A minibinder against a UspA domain-containing protein from Paenibacillus

The target is a UspA domain-containing protein from an unclassified Paenibacillus, a relative of the universal stress proteins; the sequence used here may be one domain of a longer chain. The binder is a minibinder of 84 residues, built largely from short β-strands.

Target sequence: MSFYSKILVAHDGSELAEKALKTAMKLAGVDKRIELHILHVLKPLPLLDFLEAGEESVKVLRRERAELMMNEIKESLDGMGNPIVIKISEGHPEKKIVNYAEHHACDMIIMGSRGLGGIKEFFLGSVSHYVVQHAKVPTFIIK

Starting binder sequence: GKKRVIIPVLPDEKEPGEVHELYFKVKGKLYVLELYPDKIILYSEDGEVLEFEDKNSEVIDKDGNRFRLRKIDDETLELIIEEN

Co-folded model of the target and the binder:
């Protein structure tokens, strides 16, 4: 029995998220049957931006940027041979990450300790803090 | 029960301050395995601190749970968890 069948990488575009992805690639590389799932979550828009920018044009731009990033990630994974799943979701990252892992039977989560704009302090960011408290599977944190 | 977790990357001592952490639960209690270039430490949420002697050693917490490290290669460890 394999120790892992599905590894979830939570990726917000930060440098630590890129390190988390590289770590997951090394782990998945030991067995090409391991599925590698890459999840990016688009956070809800602030109400003020909602009123000023017109909701649909802002949503389209944010979605297009996320798709570009995720396509670049997919291209960087070409040639691994593992099953690769790329997903963009909308909502609160901390809840979407935990729910994704459960609903897709991921058996490990790999992520950075903090995301874009995170403080240099030793502590986890709000998303990673929630994930380590609520996930039912081991969570590997890149600091 | 007995669970195994593969730890995919050991911290590089050439990158000072780099720490990787593995969070996991045993019978609902949260543990953190902290991976430094020169030491490996297990913390429990209730404050117990257990340092592994090397990459092929074990520690036992106050509840009798056994945590064993086994070196797979230069960049990979296996953590074996045996619940009491």
């Amino acid at each position: 029995m394999s120790f892992y069948s599905k590894i979830l990488v939570a990726h917000d575009g930060s440098e630590l998220a890129e390190k988390a992805l590289k770590t997951a690639m090394k782990l998945a590389g030991v067995d090409k049957r391991i599925e590698l799932h890459i999840l990016h979550v688009l956070k809800p828009l602030p109400l003020l931006d909602f009123l000023e920018a017109g909701e649909e044009s802002v949503k389209v731009l944010r979605r297009e940027r996320a798709e570009l990033m995720m396509n670049e990630i997919k291209e960087s994974l070409d040639g691994m041979g593992n099953p690769i799943v790329i997903k963009i979701s909308e909502g609160h990252p901390e809840k979407k990450i935990v729910n994704y892992a459960e609903h897709h039977a991921c058996d490990m989560i790999i992520m950075g300790s903090r995301g874009l704009g995170g403080i240099k302090e030793f502590f986890l960011g709000s998303v990673s803090h929630y994930v380590v408290q609520h996930a039912k599977v081991p969570t590997f944190i890149i600091k | 029960g007995k669970k195994r977790v593969i730890i995919p990357v050991l911290p590089d001592e050439k990158e000072p301050g780099e720490v990787h952490e593995l969070y996991f639960k045993v019978k609902g209690k949260l543990y953190v395995l902290e991976l430094y270039p020169d030491k490996i430490i297990l913390y429990s949420e209730d404050g117990e601190v257990l340092e592994f002697e090397d990459k092929n050693s074990e520690v036992i917490d106050k509840d009798g749970n056994r945590f064993r490290l086994r070196k797979i290669d230069d960049e990979t460890l296996e953590l074996i968890i045996e619940e009491n």

In the starting model, the binder lies against the target's last strand, T139 to K143. The binder's strand 2 runs beside it, and three of its residues, V19, E21 and Y23, form backbone-to-backbone hydrogen bonds with the target's K143, I141 and T139. Side chains fill in around this pairing. The binder's H20 and L22 rest on the target's F140, Y23 reaches L124, V132 and I141, and E21 forms a salt bridge with K143. The binder's strand 1 covers a second greasy area, where R4, V5, I6, I7 and P8 meet the target's F3, Y4, T23, L27, P138 and F140. Every structure and every outcome below is computed, the outcomes resting on how a structure prediction model rates the interface, and nothing here has been measured. Each variant is compared with the parent sequence, which is the best design so far.

According to the structural model, K25R leaves binding to the target unaffected. Residue 25 is in the binder's strand 2, where the lysine side chain hydrogen-bonds to the backbone of the target's Q133. The arginine makes the same bond. Both side chains are long and positively charged, which probably explains why the swap is neutral. The parent sequence stays as it was.

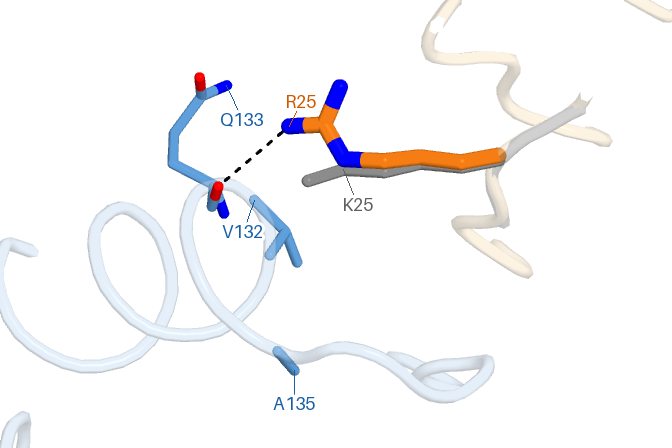
Close-up of K25R, with the old side chain in gray, the new one in orange, and the target's V132, Q133 and A135 in blue. These views use one predicted model apiece and draw its polar contacts as dashes; some don't hold up in repeat predictions, and the text doesn't count them.

For the L22S+E75L variant, the predicted strength of binding shrinks. In the parent sequence, L22 on strand 2 sits against the target's F140, while E75, in a loop, only brushes K26. The serine keeps just a faint touch on T139 and F140, and the new leucine at 75 lightly meets K26, L27 and V30. Contacts from the binder's I6, I7 and P8 are lost as well. Serine is small and polar, so it likely makes a poor partner for F140, but the two swaps come together and neither can be blamed alone. The parent sequence is kept.

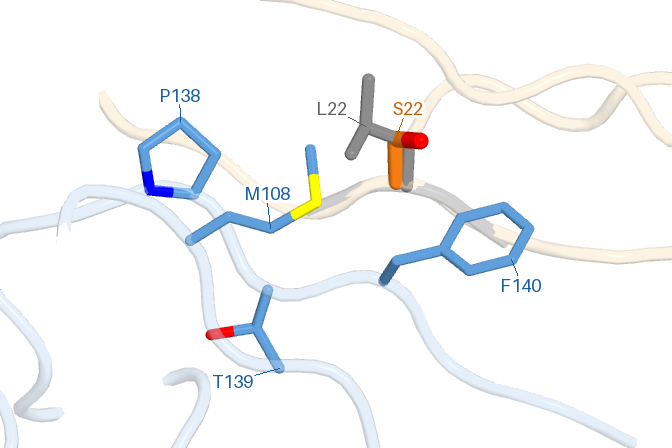
Close-up of L22S, with the target's M108, P138, T139 and F140.

In the E15M variant, recognition of the target is predicted to be intact. E15 is in a loop of the binder and lies only loosely near the target's K19; the methionine has no lasting contact at all. A glutamate this loosely engaged probably contributes little, despite the opposite charge nearby. The swap is not carried forward.

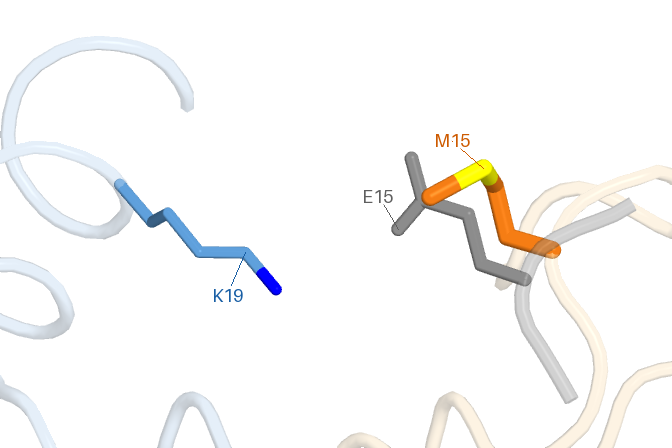
Close-up of E15M, with the target's K19.

With L35I, the predicted affinity for the target is maintained. L35, on the binder's strand 3, rests on the target's F140, and the isoleucine touches it more lightly. The backbone hydrogen bond between the binder's V19 and the target's K143 also disappears from the model. Leucine and isoleucine are equally greasy and equal in size, which may be why so little changes overall. The parent sequence still stands.

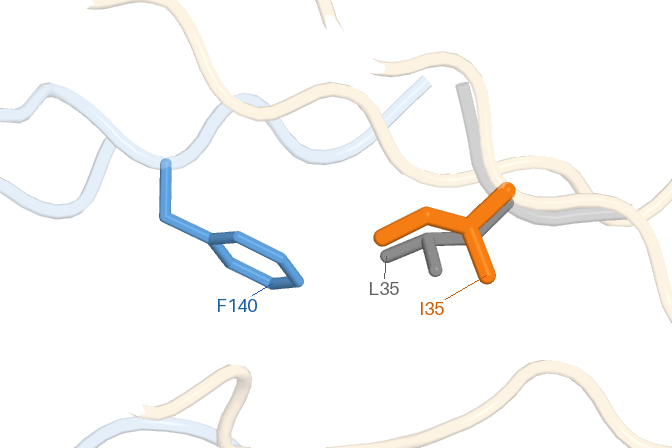
Close-up of L35I, with the target's F140.

The model estimates that E21D+L22R greatly diminishes binding. Both residues are on strand 2: E21 pairs with the target's I141 through its backbone and with K143 through its charge, and L22 covers F140. With both replaced, the model no longer settles on a trustworthy docked arrangement, so there are no new contacts to interpret. A charged arginine in place of a greasy leucine beside F140 is a plausible cause, but the shorter acid at 21 arrives with it and the two effects cannot be separated. The parent sequence is unchanged.

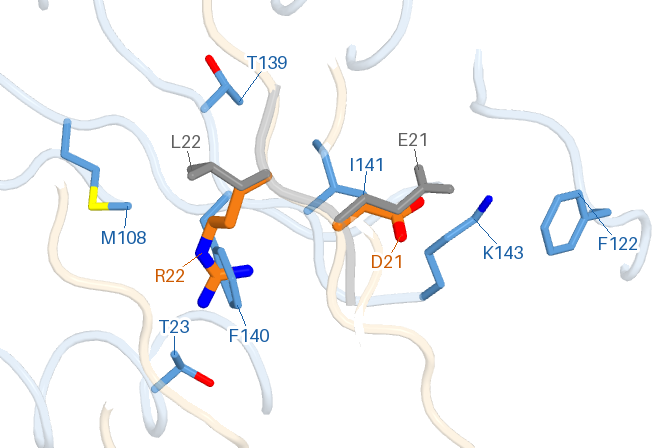
Close-up of E21D and L22R, laid onto the earlier design's pose, with the target's T23, M108, F122, T139, F140, I141 and K143.

According to the structural model, L35I+E75L leaves binding to the target unaffected. The isoleucine at 35 has no steady contact, while the leucine at 75 lies against the target's K26. Strand 1 rearranges too: the binder's I6 gives up F3 and Y4 for P138, and V9 gains L27 and F140. These gains and losses may simply offset one another. Neither swap enters the parent sequence.

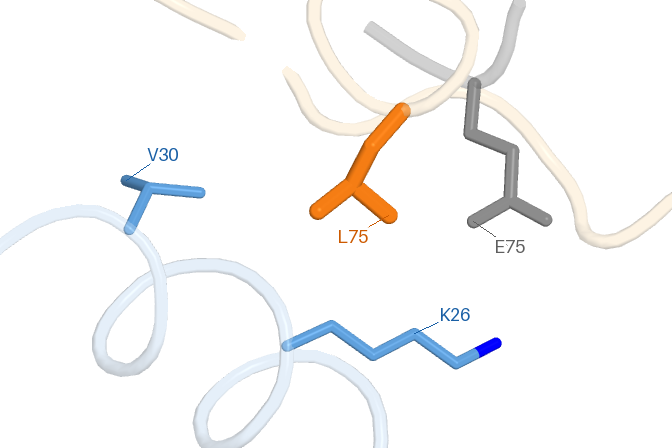
Close-up of E75L, with the target's K26 and V30.

For the Y23L variant, the predicted strength of binding shrinks dramatically. In the parent sequence, Y23 is at the heart of strand 2, touching the target's L124, V132 and I141 while its backbone bonds to T139. With leucine there, the model finds no dependable placement for the binder. Leucine is greasy but lacks the aromatic ring, and that loss is the likeliest reason. The tyrosine stays.

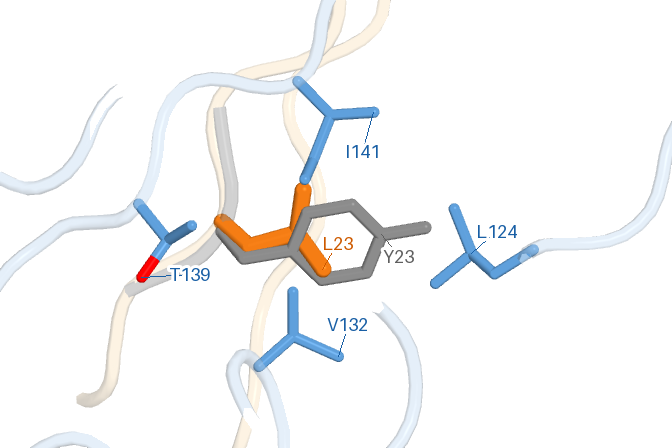
Close-up of Y23L, laid onto the earlier design's pose, with the target's L124, V132, T139 and I141.

In the Y23I variant, recognition of the target is predicted to be far poorer. The same tyrosine contacts are at stake, and again no reliable docked position emerges. Isoleucine, like leucine, is a greasy side chain without a ring, so the inference is the same: grease alone does not seem to replace tyrosine here. The parent sequence keeps Y23.

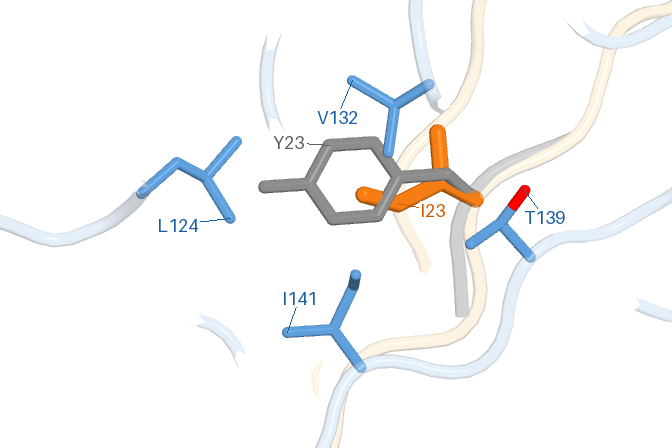
Close-up of Y23I, with the target's L124, V132, T139 and I141.

With Y23H, the predicted affinity for the target is maintained. The histidine stays against the target's V132 and I141 and keeps the backbone bond to T139, giving up only L124. Histidine is smaller than tyrosine but also aromatic, which probably lets it stand in. As it offers no gain, the parent sequence retains the tyrosine.

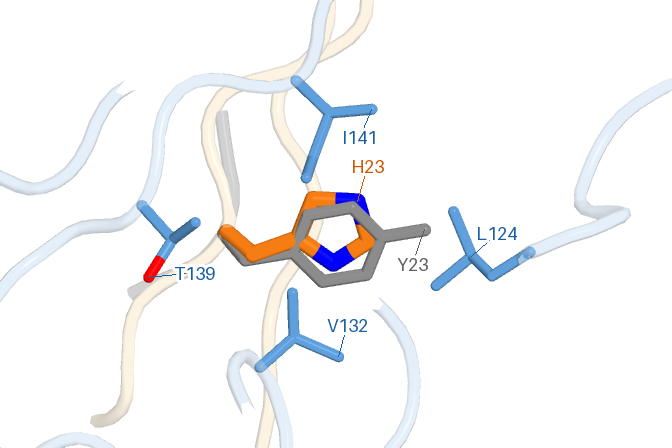
Close-up of Y23H, with the target's L124, V132, T139 and I141.

The model estimates that T76V boosts binding. Residue 76 is on the binder's strand 8, and the threonine there has no steady contact with the target. The valine sits against V30. Valine is about the size of threonine but has no polar hydroxyl, so it likely suits a greasy neighbor better. Strand 1 also shifts: the binder's I6 moves from F3 to P138, and I7 exchanges F140 for Y4, to which its backbone now bonds. T76V is carried forward into the parent sequence.

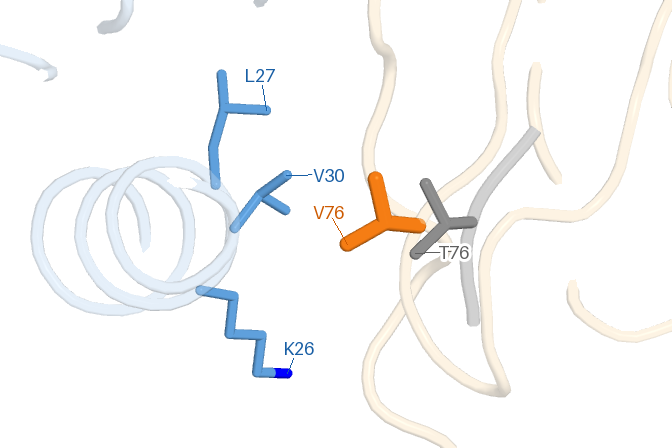
Close-up of T76V, with the target's K26, L27 and V30.

According to the structural model, E21R sharply decreases binding to the target. The parent's E21 forms a salt bridge with the target's K143. The arginine keeps the backbone bond to I141 but places a second positive charge close to that lysine, and repulsion between them is the probable cause. A salt bridge between the binder's E15 and the target's K19 is lost too. The parent sequence keeps its glutamate.

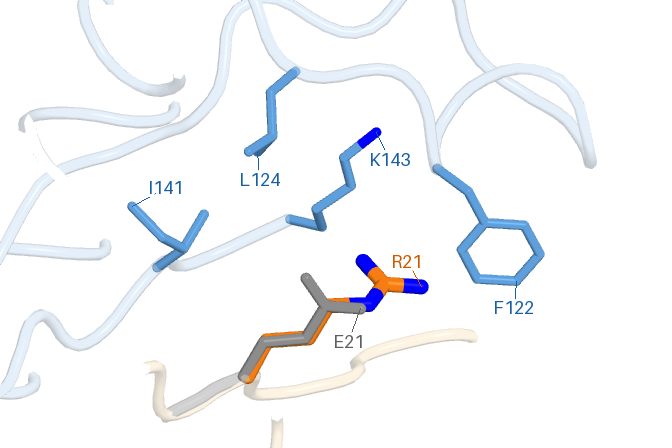
Close-up of E21R, with the target's F122, L124, I141 and K143.

For the I7V+Y23M variant, the predicted strength of binding shrinks severely. On strand 1, the valine still meets the target's Y4 and L27 and adds F3, but the backbone bond to Y4 is gone. On strand 2, the methionine keeps every contact the tyrosine has in this parent: V132, I141 and the backbone bond to T139. So large a drop is not explained by these contacts. The missing aromatic ring at 23 may matter, though I7V accompanies it and could share the blame. Neither swap is adopted.

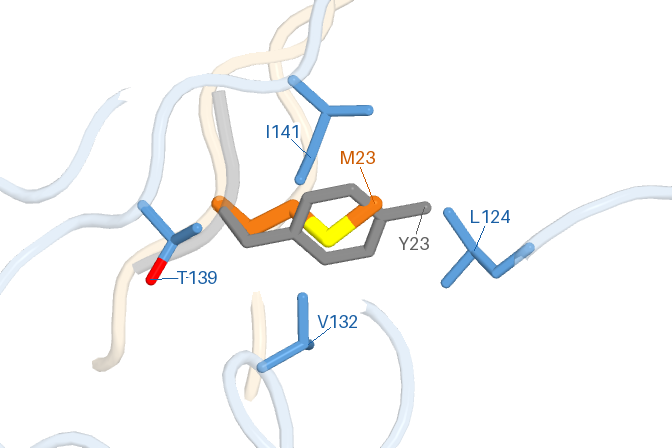
Close-up of Y23M, with the target's L124, V132, T139 and I141.

In the I6L+E21S variant, recognition of the target is predicted to be better. The binder takes up a different position. On strand 1, L6 leaves Y4 and P138 for the target's F3 and L27, V5 now reaches M108 and P138, and I7 returns to F140. On strand 2, the serine trades the salt bridge with K143 for a hydrogen bond and keeps the backbone bond to I141. Serine's small size may ease the fit, but the gain belongs to the pair and cannot be divided between them. Both swaps join the parent sequence.

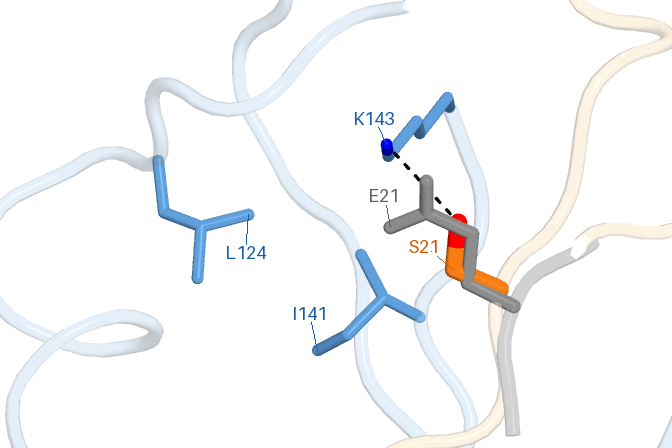
Close-up of E21S, with the target's L124, I141 and K143.

With E75D, the predicted affinity for the target is maintained. The loop glutamate lies against the target's K26, and the aspartate does the same. Both are acids of similar character facing a lysine, so a neutral result is unsurprising. The parent sequence keeps E75.

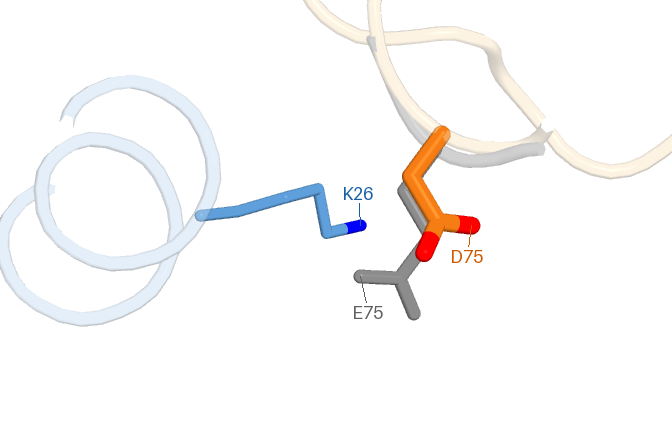
Close-up of E75D, with the target's K26.

The model estimates that V5A+H20Y diminishes binding. V5, on strand 1, touches the target's M108 and P138; the alanine loses both and only grazes Y4. On strand 2, the tyrosine stays on F140 and I142 but lacks the bond that the histidine side chain makes to the backbone of K143. A new salt bridge between the binder's E18 and the target's K19 does not make up the difference. Alanine's smaller greasy surface is one likely factor, but the share of each swap is unknown. The parent sequence is retained.

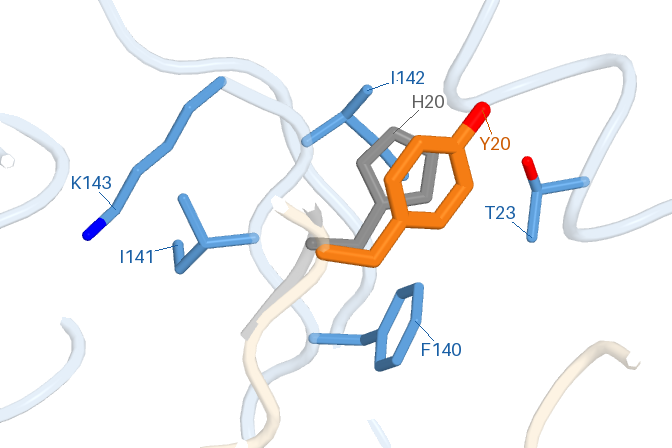
Close-up of H20Y, with the target's T23, F140, I141, I142 and K143.

According to the structural model, L22F+Y36L decreases binding to the target. The phenylalanine on strand 2 keeps the leucine's contacts with P138 and F140 and adds M108. Residue 36, on strand 3, has no steady contact before or after. The binder shifts, however, and V5 loses M108 and P138 while L6 gives up L27 for P138. The bulkier ring may be crowding V5 out, though Y36L cannot be excluded as a contributor. Neither swap is carried forward.

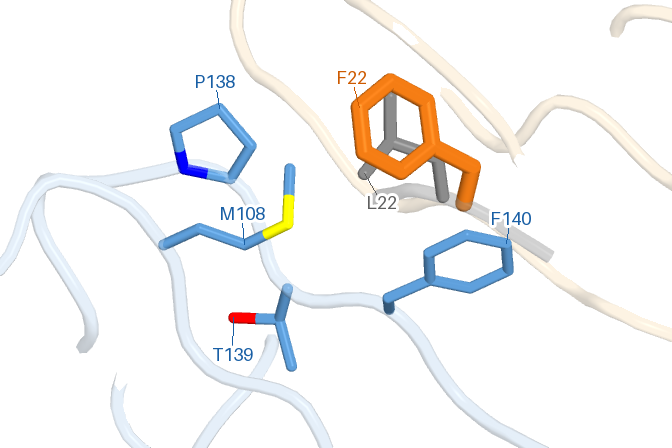
Close-up of L22F, with the target's M108, P138, T139 and F140.

For the E34M variant, the predicted strength of binding grows. In the parent sequence, E34 on strand 3 forms a salt bridge with the target's K143. The methionine gives that up and lies against E121 and F122 instead. A greasy side chain probably suits F122 better than a charged one. Nearby, the binder's E18 gains a salt bridge with K19 and V19 regains its backbone bond to K143, while I7 loses F140 and S21 loses its hydrogen bond to K143. E34M becomes part of the parent sequence.

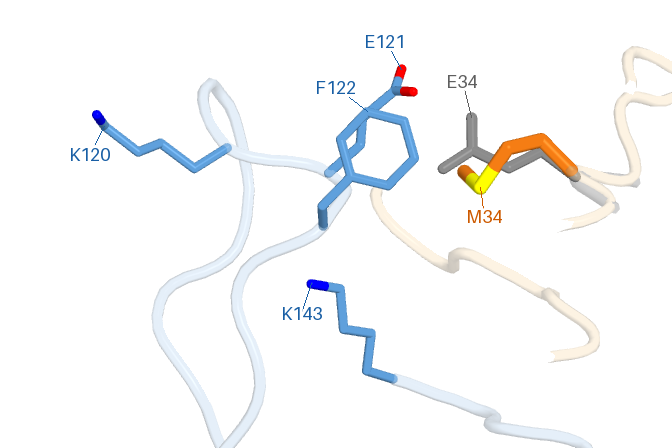
Close-up of E34M, with the target's K120, E121, F122 and K143.

In the R4E+E75N variant, recognition of the target is predicted to be far poorer. R4, on strand 1, only grazes the target's M1, and the glutamate grazes M1 and S2. The asparagine at 75 loses K26 altogether. Elsewhere V5 loses M108, L6 loses L27 and E18 loses its packing against K19. The swap at 4 reverses a charge and the one at 75 removes one, but the direct contacts are too slight to account for such a fall, and the two effects stay entangled. The parent sequence is unchanged.

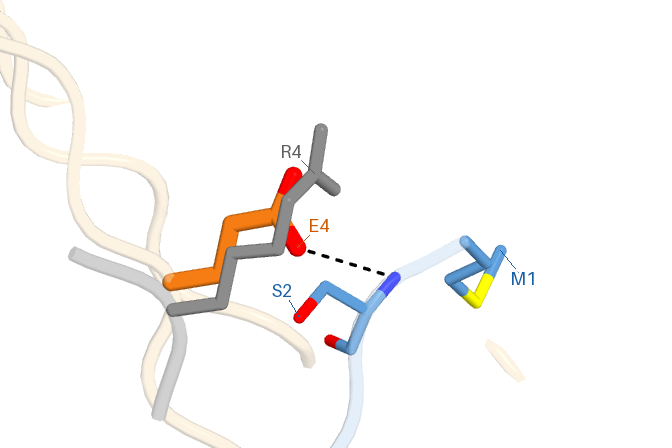
Close-up of R4E, with the target's M1 and S2.

With S21E, the predicted affinity for the target worsens. The glutamate restores the salt bridge with K143 and keeps the backbone bond to I141, and the binder's I7 regains F140. Against that, E18 loses its packing on K19, V19 its packing on K143, and M34 its contact with E121. The larger, charged side chain may disturb these neighbors, though the contacts do not settle the matter. The serine remains.

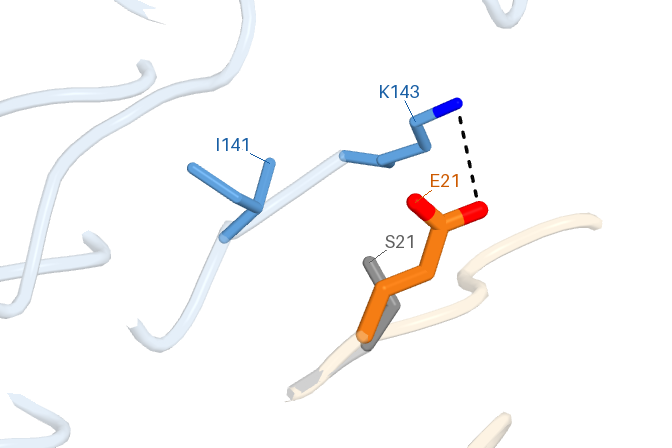
Close-up of S21E, with the target's I141 and K143.

The overall best is therefore the parent sequence that carries I6L, E21S, E34M and T76V. It is predicted to bind far better than the starting design, and the model is confident in its interface.

Final binder sequence: GKKRVLIPVLPDEKEPGEVHSLYFKVKGKLYVLMLYPDKIILYSEDGEVLEFEDKNSEVIDKDGNRFRLRKIDDEVLELIIEEN

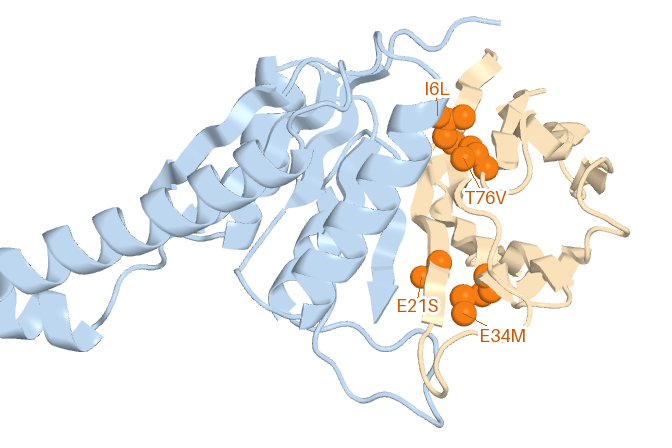
The whole final complex, with the target in pale blue, the binder in pale orange, and the side chains that differ from the start as orange spheres.

What this target wants from a binder, as far as the predictions go, is a strand laid along T139 to K143 with well-chosen side chains on either side. The binder's strand 2 carries most of this. Position 23 favors an aromatic residue: tyrosine and histidine hold, while leucine and isoleucine fail badly, and methionine fails in company with another swap. Position 22 favors leucine, facing P138 and F140; serine, arginine and phenylalanine all accompany losses, though never alone. At 21, near K143, the predictions favor a small polar serine over glutamate in the final setting, and they warn against a positive charge. At 25, either lysine or arginine can reach the backbone of Q133.

Around that strand, greasy side chains of the right size are favored. Valine at 76 suits V30, and methionine at 34 suits F122 even at the cost of a salt bridge. Leucine at 6, near F3 and L27, belongs to a winning pair, and valine at 5, near M108 and P138, is better not trimmed, though that evidence comes from a double swap. Position 35 accepts leucine or isoleucine against F140. The loop positions are more forgiving: 15 tolerates methionine, and 75, near K26, tolerates aspartate, and leucine when paired with L35I. The broader lesson is that a salt bridge is not worth keeping for its own sake here. The predictions favor keeping the paired strand and its greasy surroundings in order, and avoiding changes that put a matching charge beside K143 or take the ring away from position 23.